Mutations in a minibinder designed against a Psychrobacter glutaredoxin family protein

Target sequence: MYDDNIEVLRARVIAASTSLNSTENNNQWWLLGTSGCHLCDIAEQILAQFQSVQPITYQNVDIAEFDEALMMDFATSIPVILTPSKRLDYPFSVMDLQQLLAHN

Starting binder sequence: LKFLIDELKFLLKKAGYDENDPEILSFAKEHFSRLERVRGQKKERRRVIAHMAQYFTENGLTEVFLELYKAIQ

Modelled complex:
């Protein structure tokens, strides 16, 4: 039940997004953000650095596509990495991503 | 627009911030105007709201923004 918060949140995001396909998201990491978000651009750069040494993939998810109530769950927190079991809000570093991968 | 600015000033003062901070007020005036221009465009409204949320959060004003959001509704 209590771990259901992430599971429920991921199900809501899939339902609200036009870009996610659960059968094609093999690593199941999502970067939640929106266009015009400078911290989201920084987060993409950090993820690119991490990808140079770890074979992960992720999907960009635009929270502006969500209904407003769901968008507001993230609006003061983006960029947010959402994995199948964990949520990681900016700021984060390559070392935080390594820890996220190790415990995922 | 003016009632949203007055509400923002009240919230800033209540939070112990300078209610006349020219950078905050300038940002708010621009974004309240964008909200009006995109009325009826749901995705663009959400993007303007998300940009405001980020600005206020980066400036340590997350709670001010959340209360302001109630007035934007």
């Amino acid at each position: 039940m209590y771990d259901d918060n992430i599971e429920v949140l991921r199900a809501r995001v899939i339902a609200a997004s036009t870009s996610l396909n659960s059968t094609e998201n093999n690593n199941q990491w999502w970067l939640l953000g929106t266009s015009g978000c400078h911290l989201c651009d920084i987060a993409e750069q950090i993820l690119a650095q991490f990808q140079s040494v770890q074979p992960i993939t992720y999907q960009n998810v635009d929270i502006a596509e969500f209904d407003e109530a769901l968008m507001m769950d993230f609006a003061t927190s983006i960029p947010v990495i959402l994995t199948p079991s964990k949520r990681l809000d900016y700021p984060f570093s390559v070392m935080d991503l390594q820890q996220l991968l190790a415990h995922n | 627009l003016k009632f949203l600015i007055d509400e923002l000033k009240f919230l800033l003062k209540k939070a112990g911030y300078d209610e006349n901070d020219p950078e905050i007020l300038s940002f708010a005036k621009e974004h309240f105007s964008r909200l009006e221009r995109v009325r009826g465009q749901k995705k663009e409204r959400r993007r303007v709201i998300a940009h405001m949320a980020q600005y206020f959060t980066e400036n340590g004003l997350t709670e001010v923004f959340l209360e302001l959001y109630k007035a934007i509704q």

The site on this glutaredoxin family protein comprised two neighboring stretches, Thr34 to Leu39 and Asp62 to Ile78, including the acidic Asp62 and Glu68 and the nonpolar Met71, Met72 and Ala75. The 73-residue binder lay against it through helices 3 and 4, and the starting design served as the first running best. All structures and effects described here were predicted, not measured, and real binding may differ.

1. The first variant changed binder glutamate 19, in a loop, to proline and arginine 34, in helix 2, to isoleucine. Neither had steady contact with the target. The calculation was essentially indifferent, and the starting design was kept. The new residues also stayed clear of the target, and the loss of packing elsewhere, on target Ile78 and Met72, carried no evident net cost.

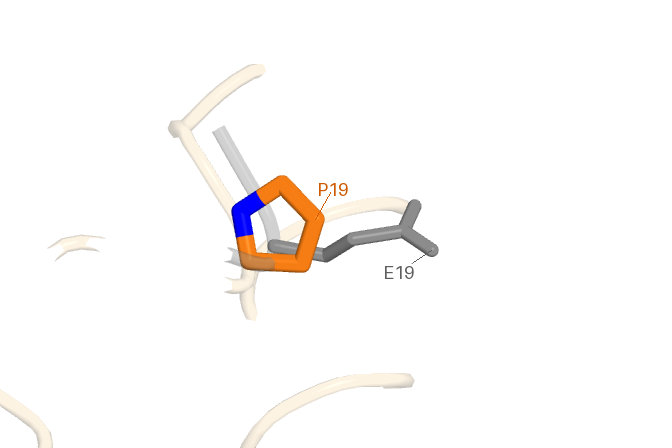
Glutamate 19 to proline, with the old side chain gray and the new one orange; target residues, blue in these close-ups, are too distant to appear. Only one of the repeated predictions is pictured each time, with dashes for its possible hydrogen bonds; the discussion ignores those that don't recur across predictions.

2. Arginine 47 was mutated to tyrosine and tyrosine 69 to phenylalanine. From helix 3, Arg47 had hydrogen-bonded to target Thr34 and Ser35 and formed a salt bridge with Asp62; from helix 4, Tyr69 had hydrogen-bonded to target Glu68. The calculation disfavored the pair. Tyr47 made a hydrogen bond to Asp62 but none to Thr34 or Ser35, while Phe69, lacking a hydroxyl, only packed on Glu68 and Met72. Either loss of polar contact could have been responsible.

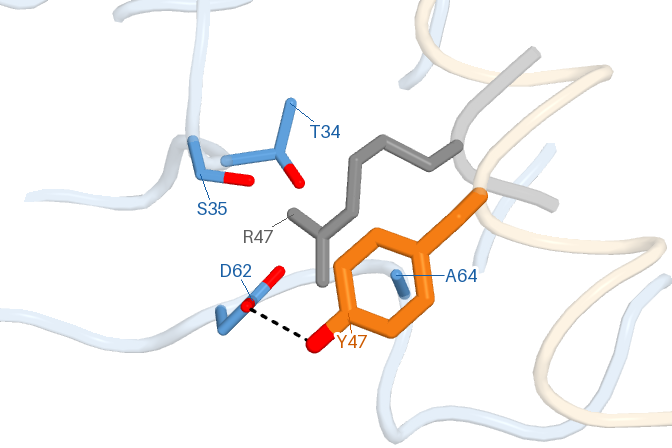
Arginine 47 to tyrosine, with target Thr34, Ser35, Asp62 and Ala64.

3. In helix 3, lysine 43 became valine, histidine 51 glutamine and threonine 57 serine. Lys43 had formed a salt bridge with target Asp62, His51 had hydrogen-bonded to the target's Ser35 backbone, and Thr57 had grazed target Thr76. This variant was favored and became the running best. Val43 gave up the salt bridge but still packed on Ala64, Gln51 preserved the backbone bond, and Ser57 settled against Thr76. The smaller serine may have fitted better, although its contribution was not isolated.

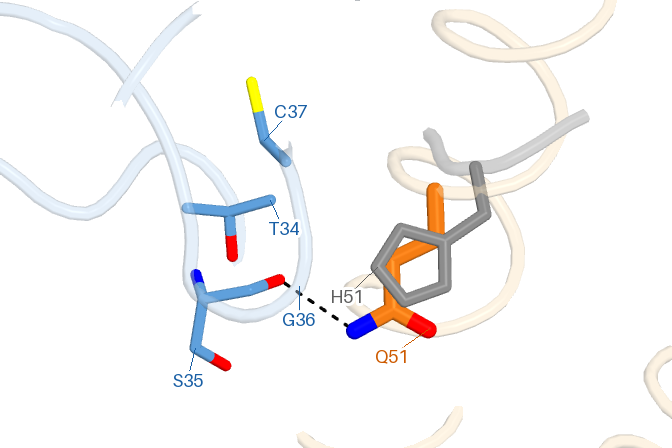
Histidine 51 to glutamine, beside target Thr34 to Cys37.

4. Glutamine 51, bonded to the target's Ser35 backbone, was changed to lysine, and glutamate 58, a helix 3 residue hydrogen-bonded to target His38, to alanine. The result was disfavored. Lys51 only brushed Ser35 and Gly36, Ala58 retained just the packing on Leu39, and binder Arg47 lost its bonds to Thr34 and Ser35. A loosened hold on this target loop was a plausible cause.

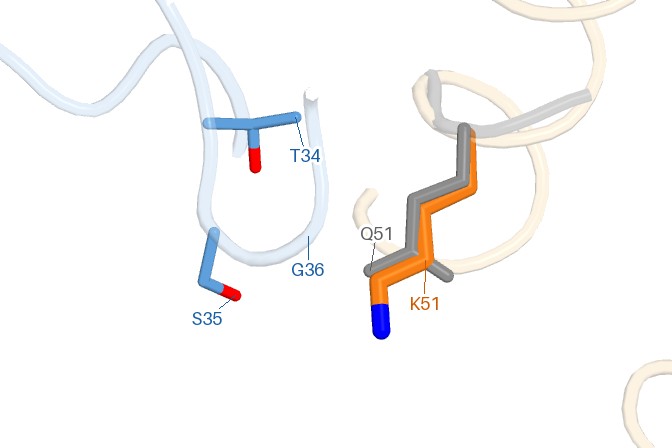
Glutamine 51 to lysine, with target Thr34, Ser35 and Gly36.

5. Arginine 34 to isoleucine was combined with two helix 3 mutations, lysine 42 to proline and phenylalanine 56 to leucine. None of the original residues touched the target consistently. The calculation favored the combination, and all three were carried forward. The replacements made no steady contact either, but binder Phe65 gained packing on target Met72 and Thr76, suggesting an indirect effect on how the helices sat.

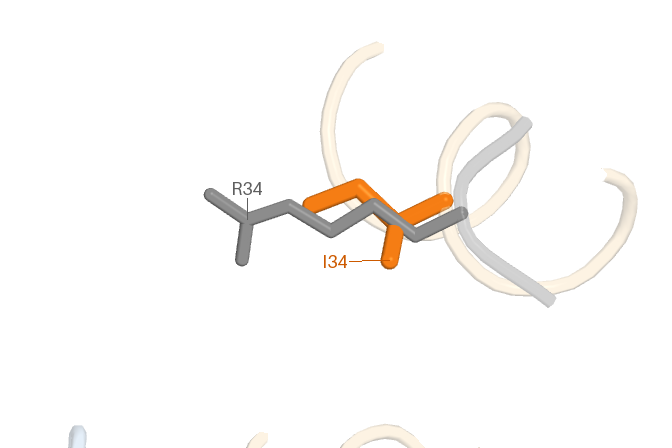
Arginine 34 to isoleucine, with no target residue near enough to draw.

6. In helix 3, arginine 45 was mutated to leucine, arginine 46 to serine and alanine 53 to histidine. Arg45 had formed a salt bridge with target Glu68, Arg46 had hydrogen-bonded to the target backbone at Ala64 and Phe66, and Ala53 had rested on target Ala75 and Thr76. The variant was strongly disfavored, and no reliable placement was found. Serine was probably too short to replace Arg46, while histidine may have crowded the space filled by alanine.

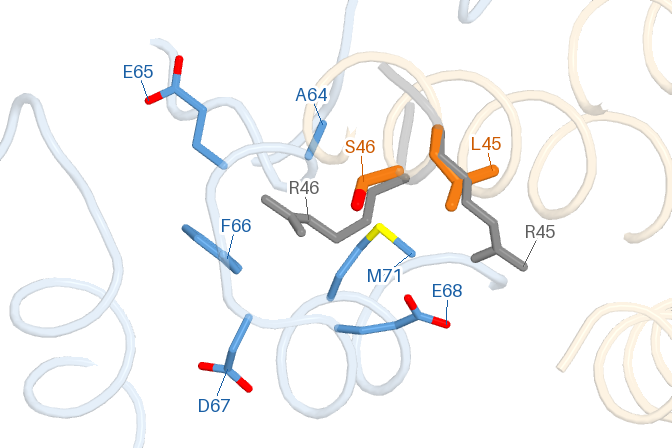
Arginine 46 to serine and arginine 45 to leucine, laid onto the earlier design's pose beside target Ala64 to Glu68 and Met71.

7. Glutamine 51 was changed to tyrosine and phenylalanine 65 to leucine. The former had contacted target Ser35 and Gly36; the latter, in helix 4, had packed on target Met72 and Thr76. The calculation heavily disfavored this pair and left the binder's position uncertain. Tyrosine may have fitted poorly against the loop, or leucine may have covered less surface than the aromatic ring.

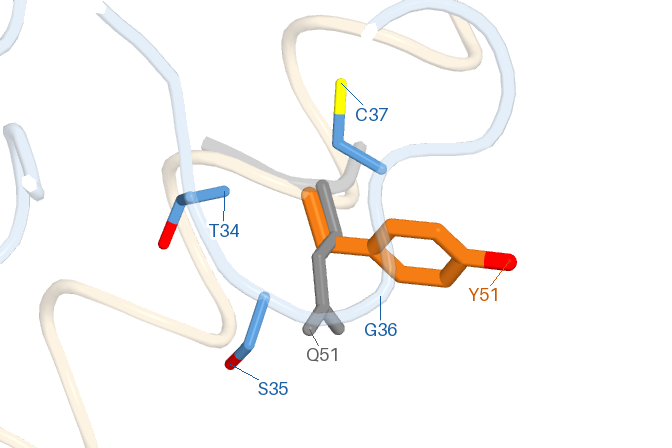
Glutamine 51 to tyrosine, near target Thr34 to Cys37.

8. Glutamine 54 became lysine, serine 57 asparagine and phenylalanine 65 serine. From helix 3, Gln54 had lain against target Cys37, Leu39 and Ile78, while Ser57 and Phe65 both met target Thr76. These mutations were strongly disfavored, with no dependable model of the complex. Placing a charge among nonpolar residues and removing an aromatic ring were both plausible liabilities.

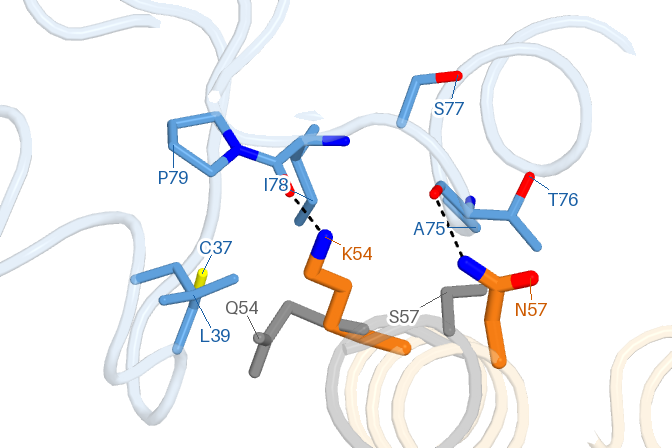
Glutamine 54 to lysine and serine 57 to asparagine, with target Cys37, Leu39 and Ala75 to Pro79.

9. Leucine 1, at the binder's amino terminus, was mutated to serine and isoleucine 5, in helix 1, to methionine. Both had lain away from the interface. Favored by the calculation, this variant became the running best. Neither new residue made steady contact with the target, so the contacts did not explain the gain.

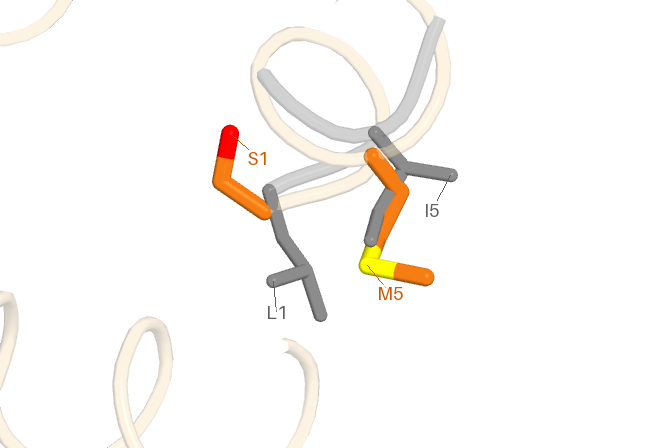
Leucine 1 to serine and isoleucine 5 to methionine, with no target residue within drawing range.

10. Along helix 3, arginine 47 was changed to glutamine, isoleucine 49 to histidine and alanine 53 to phenylalanine. Arg47 had linked target Thr34, Ser35 and Asp62, Ile49 had packed on target Met71, and Ala53 on Ala75 and Thr76. The calculation disfavored the variant by a wide margin and placed it differently. Gln47 lost steady contact, His49 hydrogen-bonded to target Glu68, and Phe53 lay on Thr34, Ala64 and Met71. Losing the arginine and adding a bulky ring may together have displaced the helix.

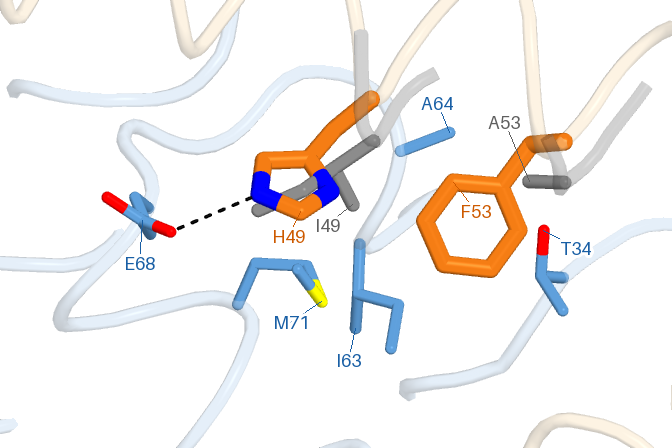
Alanine 53 to phenylalanine and isoleucine 49 to histidine, with the old binder laid onto the new pose near target Thr34, Ile63, Ala64, Glu68 and Met71.

11. Glutamine 51 to serine was paired with glutamate 58 to proline, at positions that had hydrogen-bonded to target Ser35 and His38, respectively. The pair was strongly disfavored. Ser51 made no steady contact, Pro58 merely skimmed target Leu39, and binder Arg47 let go of Thr34. Serine was probably too short to reach the loop, and proline may have distorted helix 3.

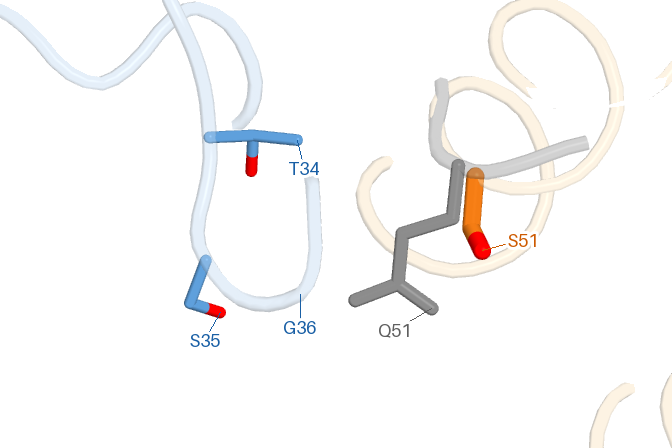
Glutamine 51 to serine, with target Thr34, Ser35 and Gly36.

12. Arginine 47, alanine 50 and glutamine 73 were each mutated to lysine. Arg47 had engaged target Thr34, Ser35 and Asp62, Ala50 had packed on target Ile63 from helix 3, and the terminal Gln73 had grazed target Glu68. The outcome was heavily disfavored, and the binder could not be placed with confidence. Lysine kept arginine's charge without its broad hydrogen-bonding group, and was probably too large for position 50.

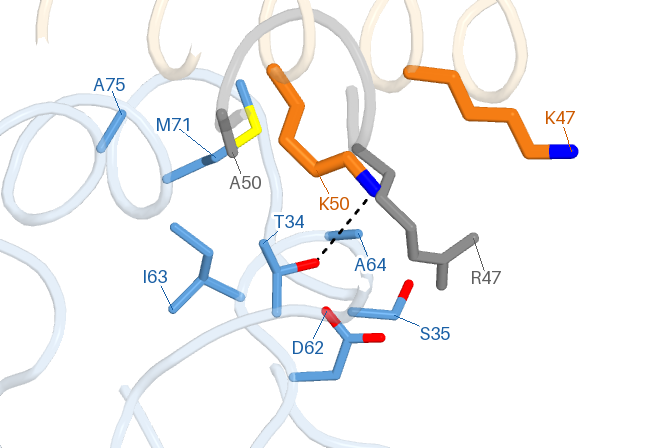
Alanine 50 to lysine and arginine 47 to lysine, among target Thr34, Ser35, Asp62 to Ala64, Met71 and Ala75.

13. Arginine 47, the partner of target Thr34, Ser35 and Asp62, became leucine, and serine 57, which rested on target Thr76, became glycine. The calculation strongly disfavored these changes. Leu47 only packed on target Ala64, Gly57 lost steady contact, and binder residues 43, 51 and 53 shed packing too. The missing polar bonds probably mattered, and glycine may also have weakened the helix.

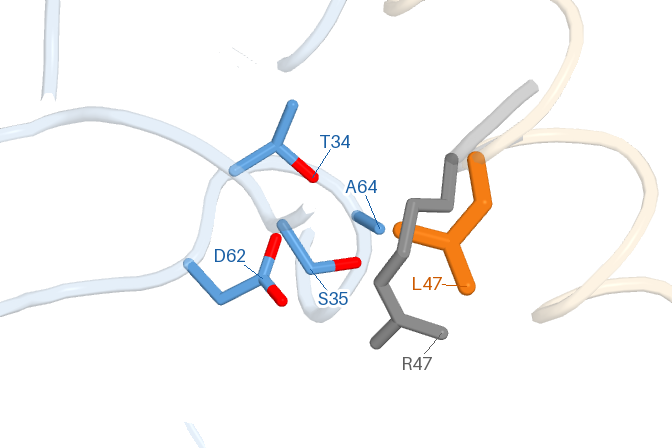
Arginine 47 to leucine, with target Thr34, Ser35, Asp62 and Ala64.

14. Valine 43, packed on target Ala64, was returned to lysine, and glutamate 58, bonded to target His38, was changed to alanine. The calculation showed no clear preference, and the running best was retained. Lys43 packed on Ala64 without recovering its salt bridge, and Ala58 hardly reached Leu39. The His38 bond thus appeared dispensable, pointing to Lys51 as the likelier liability in variant 4.

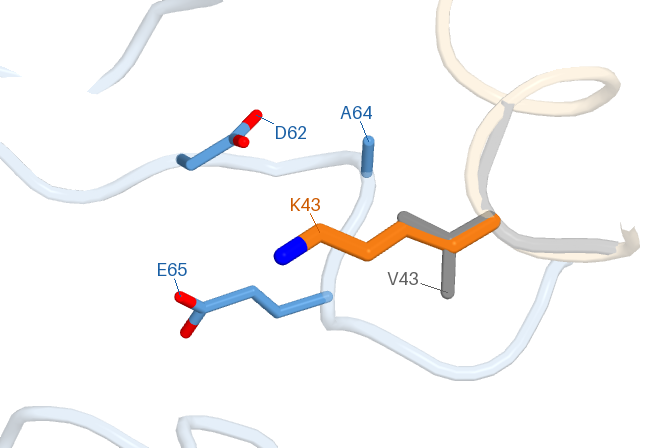
Valine 43 to lysine, beside target Asp62, Ala64 and Glu65.

15. Serine 57 was returned to threonine and phenylalanine 65 mutated to tyrosine. Both had packed on target Thr76, and Phe65 also on Met72. The variant was disfavored by a large margin. Tyr65 kept those partners, but Thr57 only grazed Thr76 and binder Ala53 lost contact with it. The added methyl or hydroxyl may have disturbed a close fit, although these modest contact changes hardly explained so large an effect.

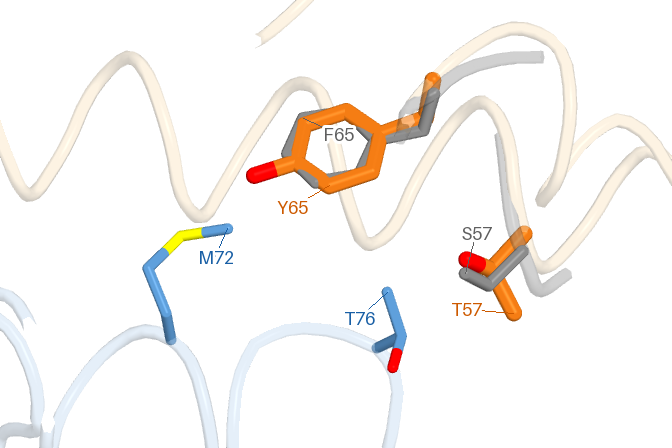
Phenylalanine 65 to tyrosine and serine 57 to threonine, with target Met72 and Thr76.

16. Alanine 53 was changed to lysine and serine 57 to histidine, where the small originals had rested on the target's Ala75 and Thr76. This was strongly disfavored. Lys53 gained a hydrogen bond to the target's Met72 backbone and His57 packed on Thr76, but binder residues 50, 51 and 54 lost their packing on Ile63, Gly36 and Cys37, respectively. The larger side chains probably shifted helix 3 at a cost that new contacts could not repay.

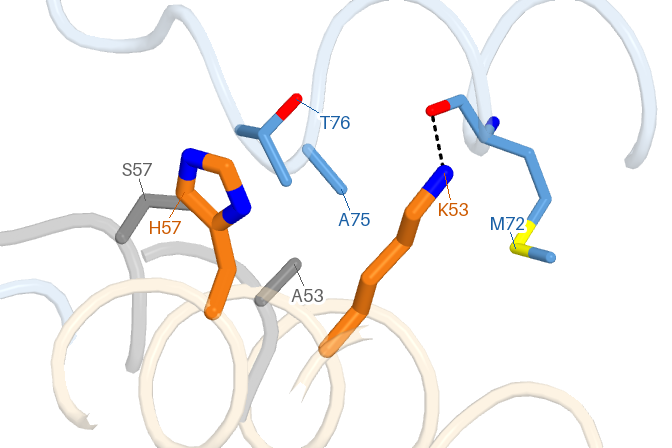
Alanine 53 to lysine and serine 57 to histidine, against target Met72, Ala75 and Thr76.

17. Alanine 50 became serine, glutamate 58 asparagine and tyrosine 69 phenylalanine. Ala50 had packed on target Ile63, while Glu58 and Tyr69 had hydrogen-bonded to target His38 and Glu68. The calculation disfavored the set. Packing persisted at each position, but both bonds disappeared. Given variant 14, the likelier costs were the lost bond to Glu68 or a polar serine beside Ile63.

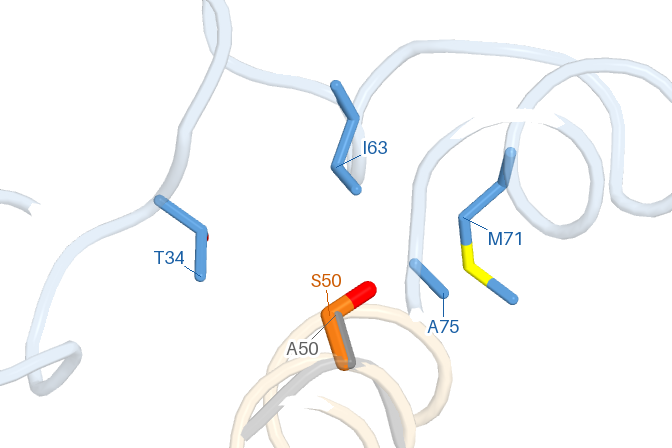
Alanine 50 to serine, with target Thr34, Ile63, Met71 and Ala75.

18. Glutamine 51, which contacted target Ser35 and Gly36, and tyrosine 69, which contacted target Glu68 and Met72, were both mutated to arginine. The double mutation was disfavored. Arg51 kept the backbone bond and bonded further to Ser35, but binder Arg47 lost its own bond to that residue. Arg69 formed a salt bridge with Glu68 at the expense of the ring's packing. Competition for Ser35 or the uncovering of Met72 could have outweighed the gains.

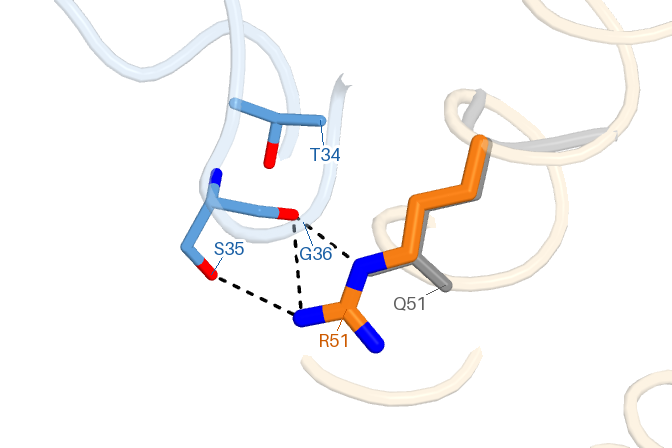
Glutamine 51 to arginine, with target Thr34, Ser35 and Gly36.

The best design overall was variant 9, which combined its own mutations with those of variants 3 and 5. The calculation strongly favored it over the starting design and predicted its interface with confidence.

Final binder sequence: SKFLMDELKFLLKKAGYDENDPEILSFAKEHFSILERVRGQPVERRRVIAQMAQYLSENGLTEVFLELYKAIQ

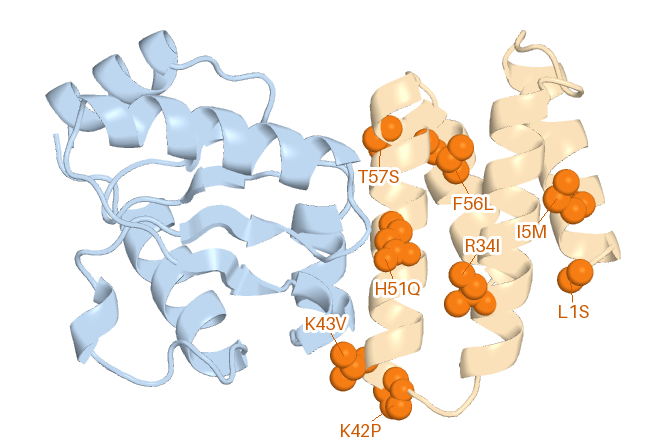
The final complex, with the target pale blue, the binder pale orange and the side chains that differ from the start as orange spheres.

Because mutations were always made in groups, the preferences at single positions remained inferences. The predictions favored a binder held at one end of helix 3 by arginines: Arg46 against the target backbone at Ala64 and Phe66, and Arg47 joining target Thr34, Ser35 and Asp62. Every variant that replaced either was disfavored, including one with lysine at 47. They also favored glutamine at 51 to reach the target's Ser35 backbone, Ile49 on target Met71 and the uncharged Gln54 against target Cys37, Leu39 and Ile78. Small residues, Ala50, Ala53 and Ser57, suited the close approach to target Ile63, Ala75 and Thr76. In helix 4, the preference was for phenylalanine at 65, over target Met72 and Thr76, and tyrosine at 69, which both packed on and bonded to target Glu68. Positions 43 and 58 appeared more tolerant. The predictions argued against bulk or charge at 50, 53 and 57, against glycine at 57 or proline at 58, and against adding polar contacts at the expense of existing packing.